# Fitting a minibinder to a Photobacterium CBM-cenC protein

A lone lysine stood at the rim of the binding site, its positive charge beside a patch of hydrophobic side chains on a β-sheet. The target was a CBM-cenC domain-containing protein from Photobacterium, possibly just one domain of it, and the binder had 68 residues. All structures and outcomes here were predicted by a model, and none was measured in an experiment.

Target sequence: MSNNLILNGCFTNGFSSWGGDDFSILADPVEGNYAHHNDISGLLFQILECGNTIKKNEHYQLTIKARSEKVDKMEPVLLINAGNNEFNIPCDNPDSHQLNSNWQELKFNFSIEEIEPKITGASIILKNFSDITNISLIKL

Starting binder: MSEEFKRISKKVRKFAAKEVREKYGNDDITLDDFAVVLFSDGEWVALSKSDGKISRFRDEEYVEKLLQ

Predicted structure:
């Protein structure tokens, strides 16, 4: 059984739990609410409320529905806090997708390597997209 | 994480704190309030943990200042 580390990943509560650039929330008849930015420069991030449950030597999968006619690939980053250090974890499979004008379900895998000291928190940062929704982060 | 990354991230935090104070009037913000990310295209980003604000260093002029 896995818990989703992302809160409000469908934007049903506006941008609650999210920070970033000035996005709009629009409605798609199939996908529901989604975050929209007029150009590709927008960033969204979430400081994970239960990010301290992320453990070394584990694997996580970020699932996102996204689309864009302006950029070919999005870049998610998992930021890990451990003691006074920050670790930027790129996804394992950055080239596994190609954005287009249609909604696509994207899956990004993160491998947490040996990190000292103990992990105290984590954040997800999302870049290079036009529209996103249905965001989840689950331990594999 | 490289020592160069750590050095530049400190400069990024300093610039981000200045921007937050000037744009939003939050004089209580500290350097530890920021998380720093470097993206594959060379963009540096600081994220305010308390305010949810983003400072971005996409301009090459800013990046050069950070590297000094």
């Amino acid at each position: 059984m896995s818990n989703n580390l992302i809160l409000n990943g469908c934007f049903t509560n506006g941008f609650s739990s999210w920070g970033g650039d000035d996005f709009s929330i629009l409605a798609d008849p199939v996908e529901g609410n989604y975050a929209h930015h007029n150009d590709i420069s927008g960033l969204l991030f979430q400081i994970l409320e239960c990010g301290n449950t992320i453990k070394k030597n584990e694997h996580y999968q970020l699932t996102i529905k996204a689309r864009s006619e302006k950029v070919d690939k999005m870049e998610p980053v998992l930021l890990i806090n451990a003691g006074n250090n920050e670790f930027n974890i790129p996804c394992d499979n950055p080239d596994s997708h190609q954005l287009n004008s249609n909604w696509q379900e994207l899956k990004f895998n993160f491998s947490i390597e040996e990190i000292e000291p103990k992990i105290t928190g984590a954040s997800i940062i999302l870049k290079n997209f036009s529209d996103i929704t249905n965001i989840s982060l689950i331990k594999l | 994480m490289s020592e160069e990354f750590k050095r530049i991230s400190k400069k990024v935090r300093k610039f981000a704190a200045k921007e937050v104070r000037e744009k939003y009037g939050n004089d209580d913000i500290t350097l530890d309030d920021f998380a720093v990310v470097l993206f594959s295209d060379g963009e540096w980003v600081a994220l305010s943990k308390s305010d949810g604000k983003i400072s971005r260093f996409r301009d090459e002029e800013y990046v050069e200042k950070l590297l000094q």

At the start, the binder's first strand made backbone hydrogen bonds to target E86 and N88, and its third strand paired with the backbone of target G20. Side chains from all three strands covered the hydrophobic patch, while binder D41 and E43 formed salt bridges with that lysine, K127. Each step changed the baseline, meaning the best design so far.

Step 1. E43→D/L47→Y altered the binder's second strand, where E43 paired with target K127 and L47 rested on target F45 and I125. The changes were predicted to impair binding severely, and no reliable bound structure emerged. Aspartate may have been too short, or tyrosine too bulky and polar for the patch.

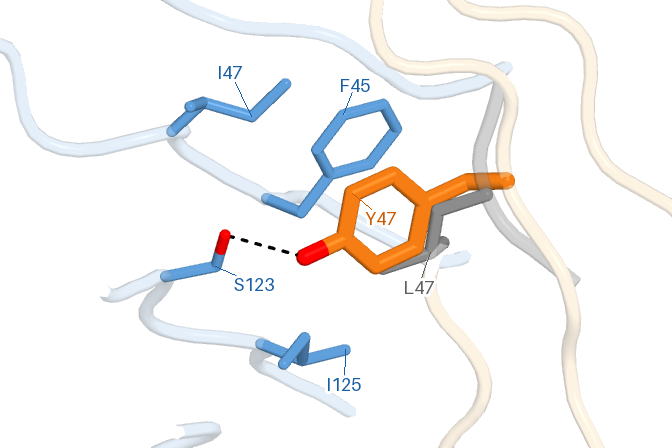
Binder L47→Y, with the old side chain in gray, the new one in orange, and target F45, I47, S123 and I125 in blue. Only one of the repeated predictions is pictured each time, with dashes for its possible hydrogen bonds; some don't hold up in repeat predictions, and the text doesn't count them.

Step 2. R13→K/E43→K/L47→K put lysines at the same two positions and in the first helix, where R13 formed a salt bridge with target E86. This was predicted to impair binding greatly. The binder could not be placed with confidence, plausibly because one new positive charge faced target K127 and another faced hydrophobic surface.

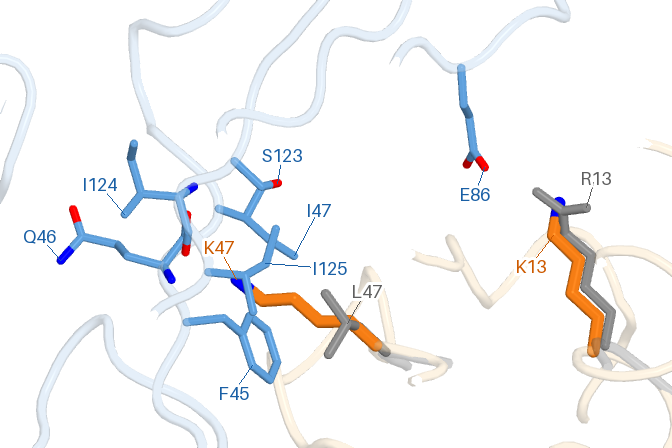
Binder L47→K and R13→K, laid onto the earlier pose, near target F45, E86 and I125.

Step 3. A35→G/F39→Y/I54→T changed three hydrophobic residues. Binder A35 touched target L79, F39 sat among target L43, E75, V77, I125 and K127, and I54 lay against target G20, L43 and F45. The combination was predicted to impair binding and left the pose uncertain. Each change removed carbon or added a hydroxyl, so any could have weakened the packing.

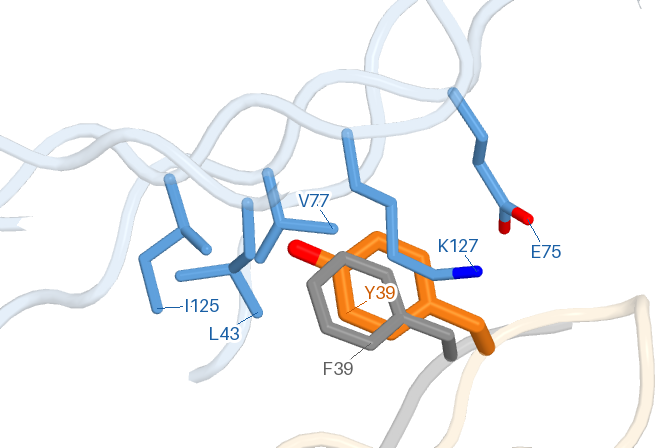
Binder F39→Y among target L43, E75, V77, I125 and K127.

Step 4. F39→Y/G52→S/R58→T combined the same tyrosine with changes to G52, the backbone partner of target G20, and R58, which hydrogen-bonded to target S41. Together they were predicted to impair binding sharply. No dependable contacts were available, though tyrosine's recurrence hinted that a hydroxyl was costly at binder position 39.

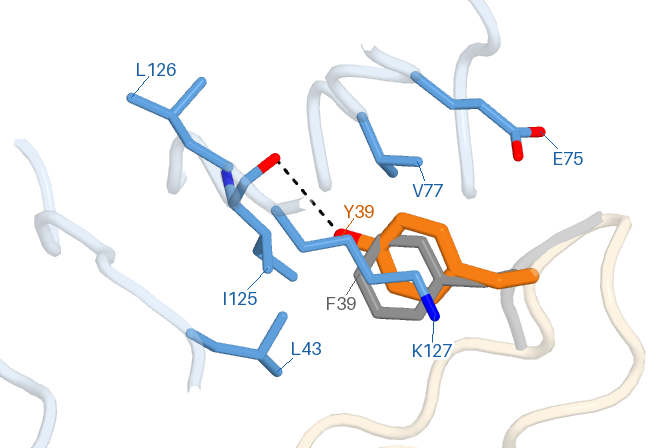
Binder F39→Y beside target L43, V77, I125 and K127.

Step 5. R13→K/R56→H replaced two arginines. Binder R13 paired with target E86, while R56, on the third strand, formed a salt bridge with target D21, touched target S41 and L43, and lay near target K127. The pair was predicted to improve binding and became the baseline. K13 kept its salt bridge, H56 hydrogen-bonded to target D21 while still touching L43, and binder V37 gained contact with target N88. A mostly neutral histidine may have eased repulsion from the target lysine, although neither change was tested alone.

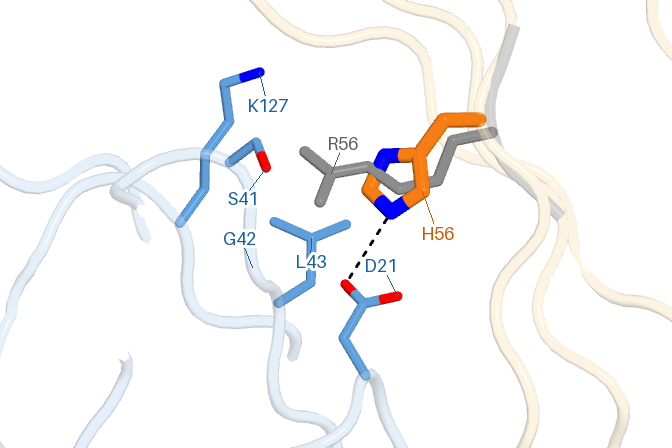
Binder R56→H near target D21, S41, L43 and K127.

Step 6. I54→V/E60→Q trimmed a side chain touching target G20, D21, L43 and F45, and neutralized a second-helix residue with no stable target contact. These changes were predicted to improve binding and were carried forward. V54 kept its neighbors except target L43, which binder H56 also stopped touching, and Q60 stayed off the interface. The contacts did not explain the gain.

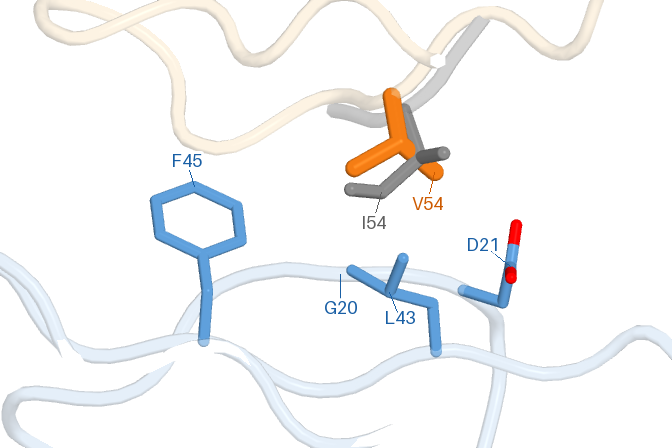
Binder I54→V against target G20, D21, L43 and F45.

Step 7. A35→W/F39→W enlarged two first-strand residues, the alanine on target L79 and the phenylalanine nestled by target V77 and I125. The tryptophans were predicted to impair binding greatly. W35 reached further, to target I47, N81, E86 and S123, and W39 kept the old ring's neighbors. However, binder V37 and K49 lost their packing on target I125 and I47, and binder L38 lost its backbone bond to target N88. The large rings probably pushed the surrounding interface apart.

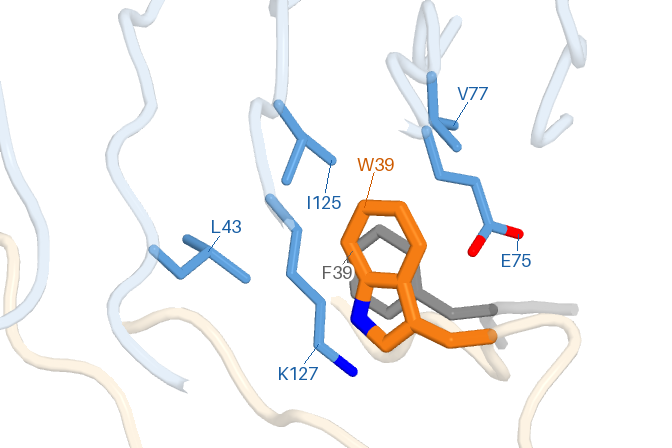
Binder F39→W among target L43, E75, V77, I125 and K127.

Step 8. In S48→Y/G52→F, aromatic rings replaced a serine that grazed target F45 and the glycine bonded to target G20. They were predicted to impair binding severely. Y48 found no lasting partner, while F52 kept the backbone bond and added packing against target W18, G19 and F45. These contacts did not account for the loss, though the binder's backbone may have needed glycine's flexibility.

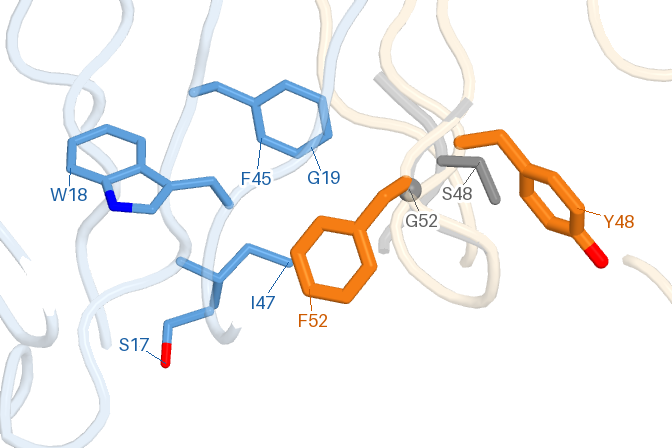
Binder G52→F and S48→Y near target W18, G19 and F45.

Step 9. V36→I/L38→K/V54→P changed the residues whose backbones bonded to target E86 and N88, plus the valine on target G20, D21 and F45. The set was predicted to impair binding heavily, with no trustworthy complex to inspect. Proline was a likely culprit, since it lacks a backbone NH and tends to disrupt strands.

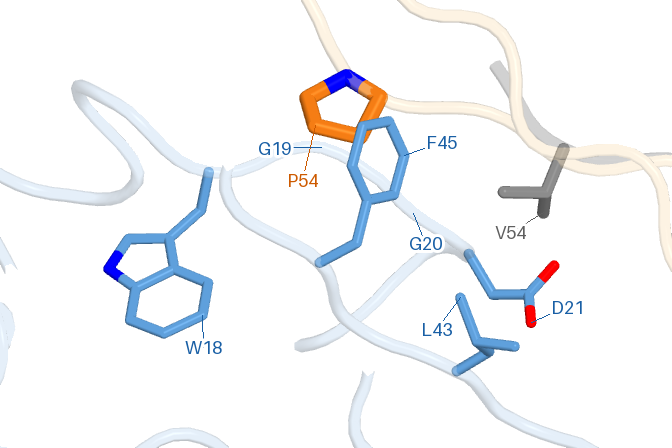
Binder V54→P, laid onto the earlier pose, near target G20, D21 and F45.

Step 10. F39→Y/E43→D altered two neighbors of target K127, one packed against it and one paired with its charge. Though chemically modest, the changes were predicted to impair binding greatly, and the binder's placement became uncertain. Both had appeared in earlier setbacks, but never alone, so the added hydroxyl and the shortened acid both remained suspects.

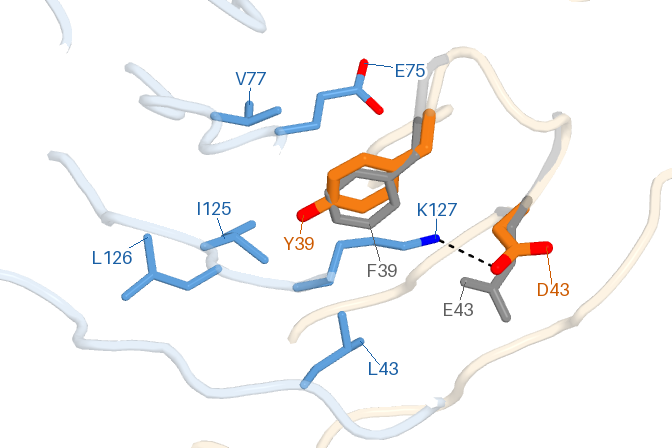
Binder F39→Y and E43→D around target E75, V77, I125 and K127.

Step 11. F5→Y/K13→R changed the first helix, where F5 brushed target N88 and K13 by now only grazed target E86. Predicted binding was essentially unchanged, and the baseline stayed. Y5 hydrogen-bonded to target N88 and R13 restored the salt bridge, but binder A35, V37 and L38 lost contacts with target L79, I125 and N88, respectively. Gains on the helix may have been offset along the strand.

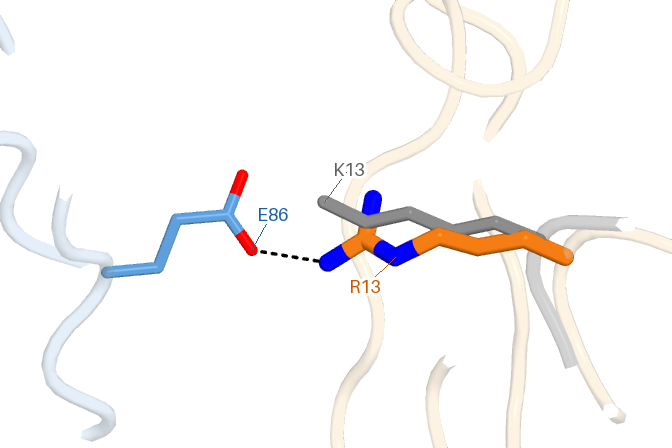
Binder K13→R beside target E86.

Step 12. L38→Y/V45→L enlarged the leucine whose backbone bonded to target N88 and the valine resting on target L43. This pairing was predicted to impair binding sharply. Without a credible pose the cause was unclear, but extra bulk could have crowded the interface or the binder's own fold.

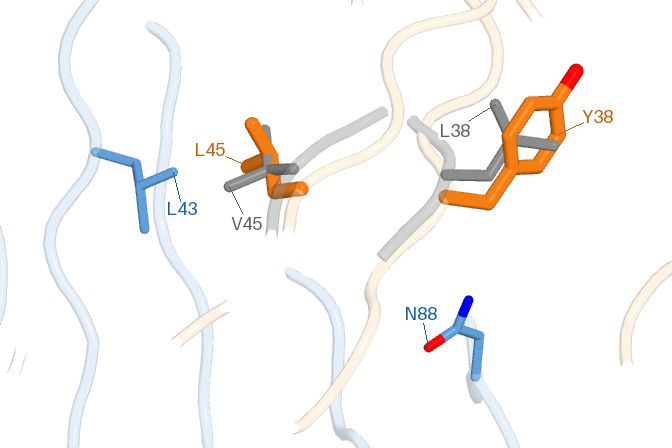
Binder V45→L and L38→Y near target L43 and N88.

Step 13. V36→Y/K53→L replaced the backbone partner of target E86 and N88, along with a third-strand lysine that skimmed target F45. The changes were predicted to impair binding severely, and no convincing arrangement was found. Tyrosine may have distorted the first strand, since even a residue that binds through its backbone needs room for its side chain.

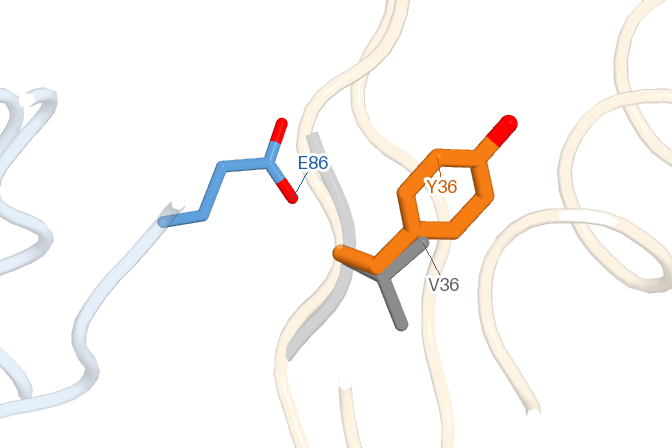
Binder V36→Y beside target E86.

Step 14. D27→K/A35→L/S50→K lengthened the alanine on target L79 and put lysines at two loop positions without stable target contacts. Predicted to improve binding, the trio became the new baseline. L35 touched target I47 as well as L79, binder F5 settled against target N88, and neither lysine found a steady partner. Leucine plausibly filled spare hydrophobic space, though the added positive charge could also have helped against this acidic target.

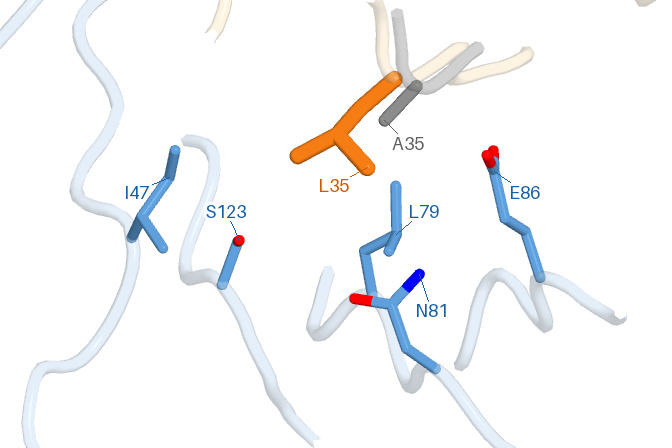
Binder A35→L near target I47, L79, N81, E86 and S123.

Step 15. E43→Q/L47→F neutralized the partner of target K127 and swapped a ring for the leucine on target F45 and I125. This was predicted to impair binding. F47 additionally reached target L79, and binder L35 met target E86, but Q43 kept only a glancing contact with the lysine. The lost salt bridge may have outweighed the extra packing.

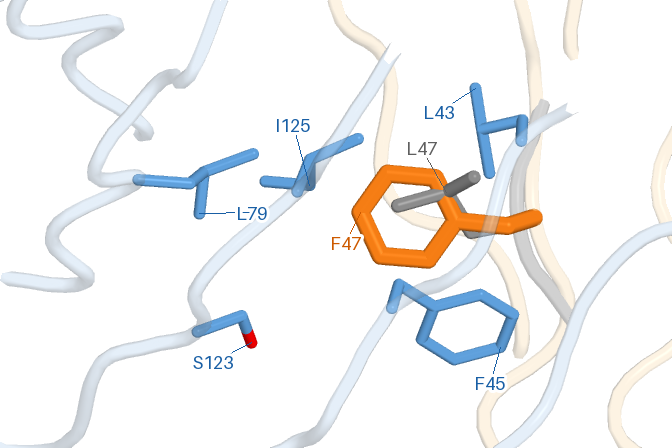
Binder L47→F against target F45, L79 and I125.

Step 16. L35→V/V45→Q/K53→R changed one residue on each strand. Binder L35 lay on target I47 and L79, V45 on target L43, and K53 just reached target G20. The three were predicted to impair binding greatly, leaving no reliable pose. Valine may have surrendered leucine's reach, while glutamine brought a polar group to a hydrophobic contact.

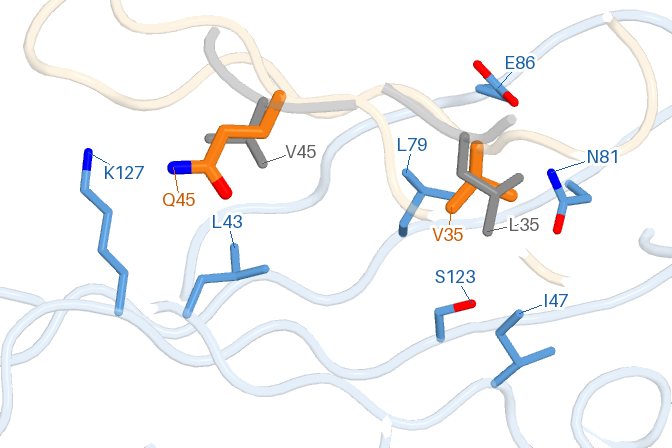
Binder L35→V and V45→Q near target L43, I47 and L79.

Step 17. F34→Y/L35→Y placed adjacent tyrosines on the first strand, where F34 lightly touched target E86 and L35 covered target I47 and L79. They were predicted to impair binding severely, and the complex was too uncertain to read. As with the earlier tryptophan, a ring at binder position 35 may have been too large.

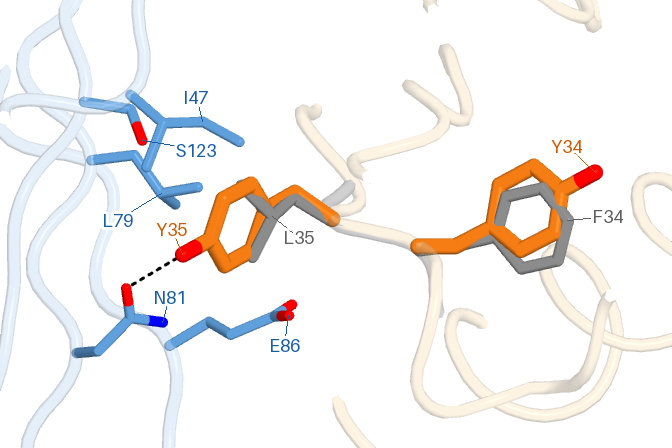
Binder L35→Y and F34→Y near target I47, L79 and E86.

The best design came from step 14 and carried R13→K/D27→K/A35→L/S50→K/I54→V/R56→H/E60→Q. Together, these changes were predicted to improve binding greatly over the start, with a confidently modelled interface.

Final binder: MSEEFKRISKKVKKFAAKEVREKYGNKDITLDDFLVVLFSDGEWVALSKKDGKVSHFRDQEYVEKLLQ

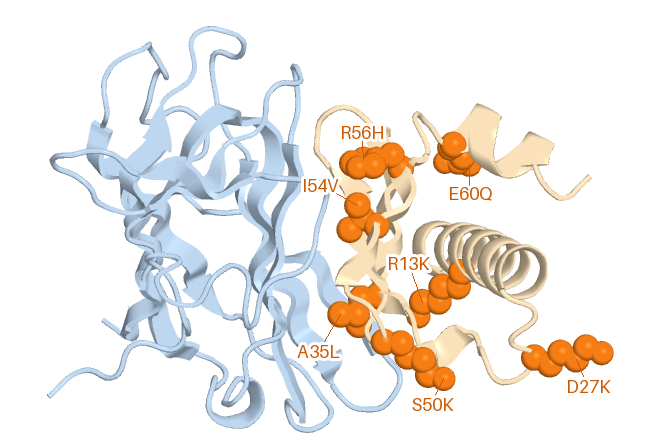
The final complex, with the target in pale blue, the binder in pale orange, and side chains that differ from the start as orange spheres.

For this target, the predictions favored a sheet anchored through its backbone, with binder V36 and L38 bonded to target E86 and N88, and binder G52 to target G20. Between those anchors they favored closely fitted hydrophobic side chains: L35 on target I47 and L79, V37 on target V77, F39 among target L43, V77 and I125, V45 on target L43, and L47 and V54 on target F45. Around the rim, the preferred design offered acidic D41 and E43 to target K127, S40 to target E75, basic K13 to target E86, and H56 to target D21.

The warnings were less certain, because changes always came in groups. The predictions disfavored designs with tyrosine or tryptophan at binder positions 35 or 39, polar groups facing the hydrophobic patch, proline in the third strand, or replacements for binder E43 or the backbone anchors. Larger side chains often touched more of the target without improving predicted binding, so added bulk looked useful only where it left the existing backbone bonds and salt bridges intact.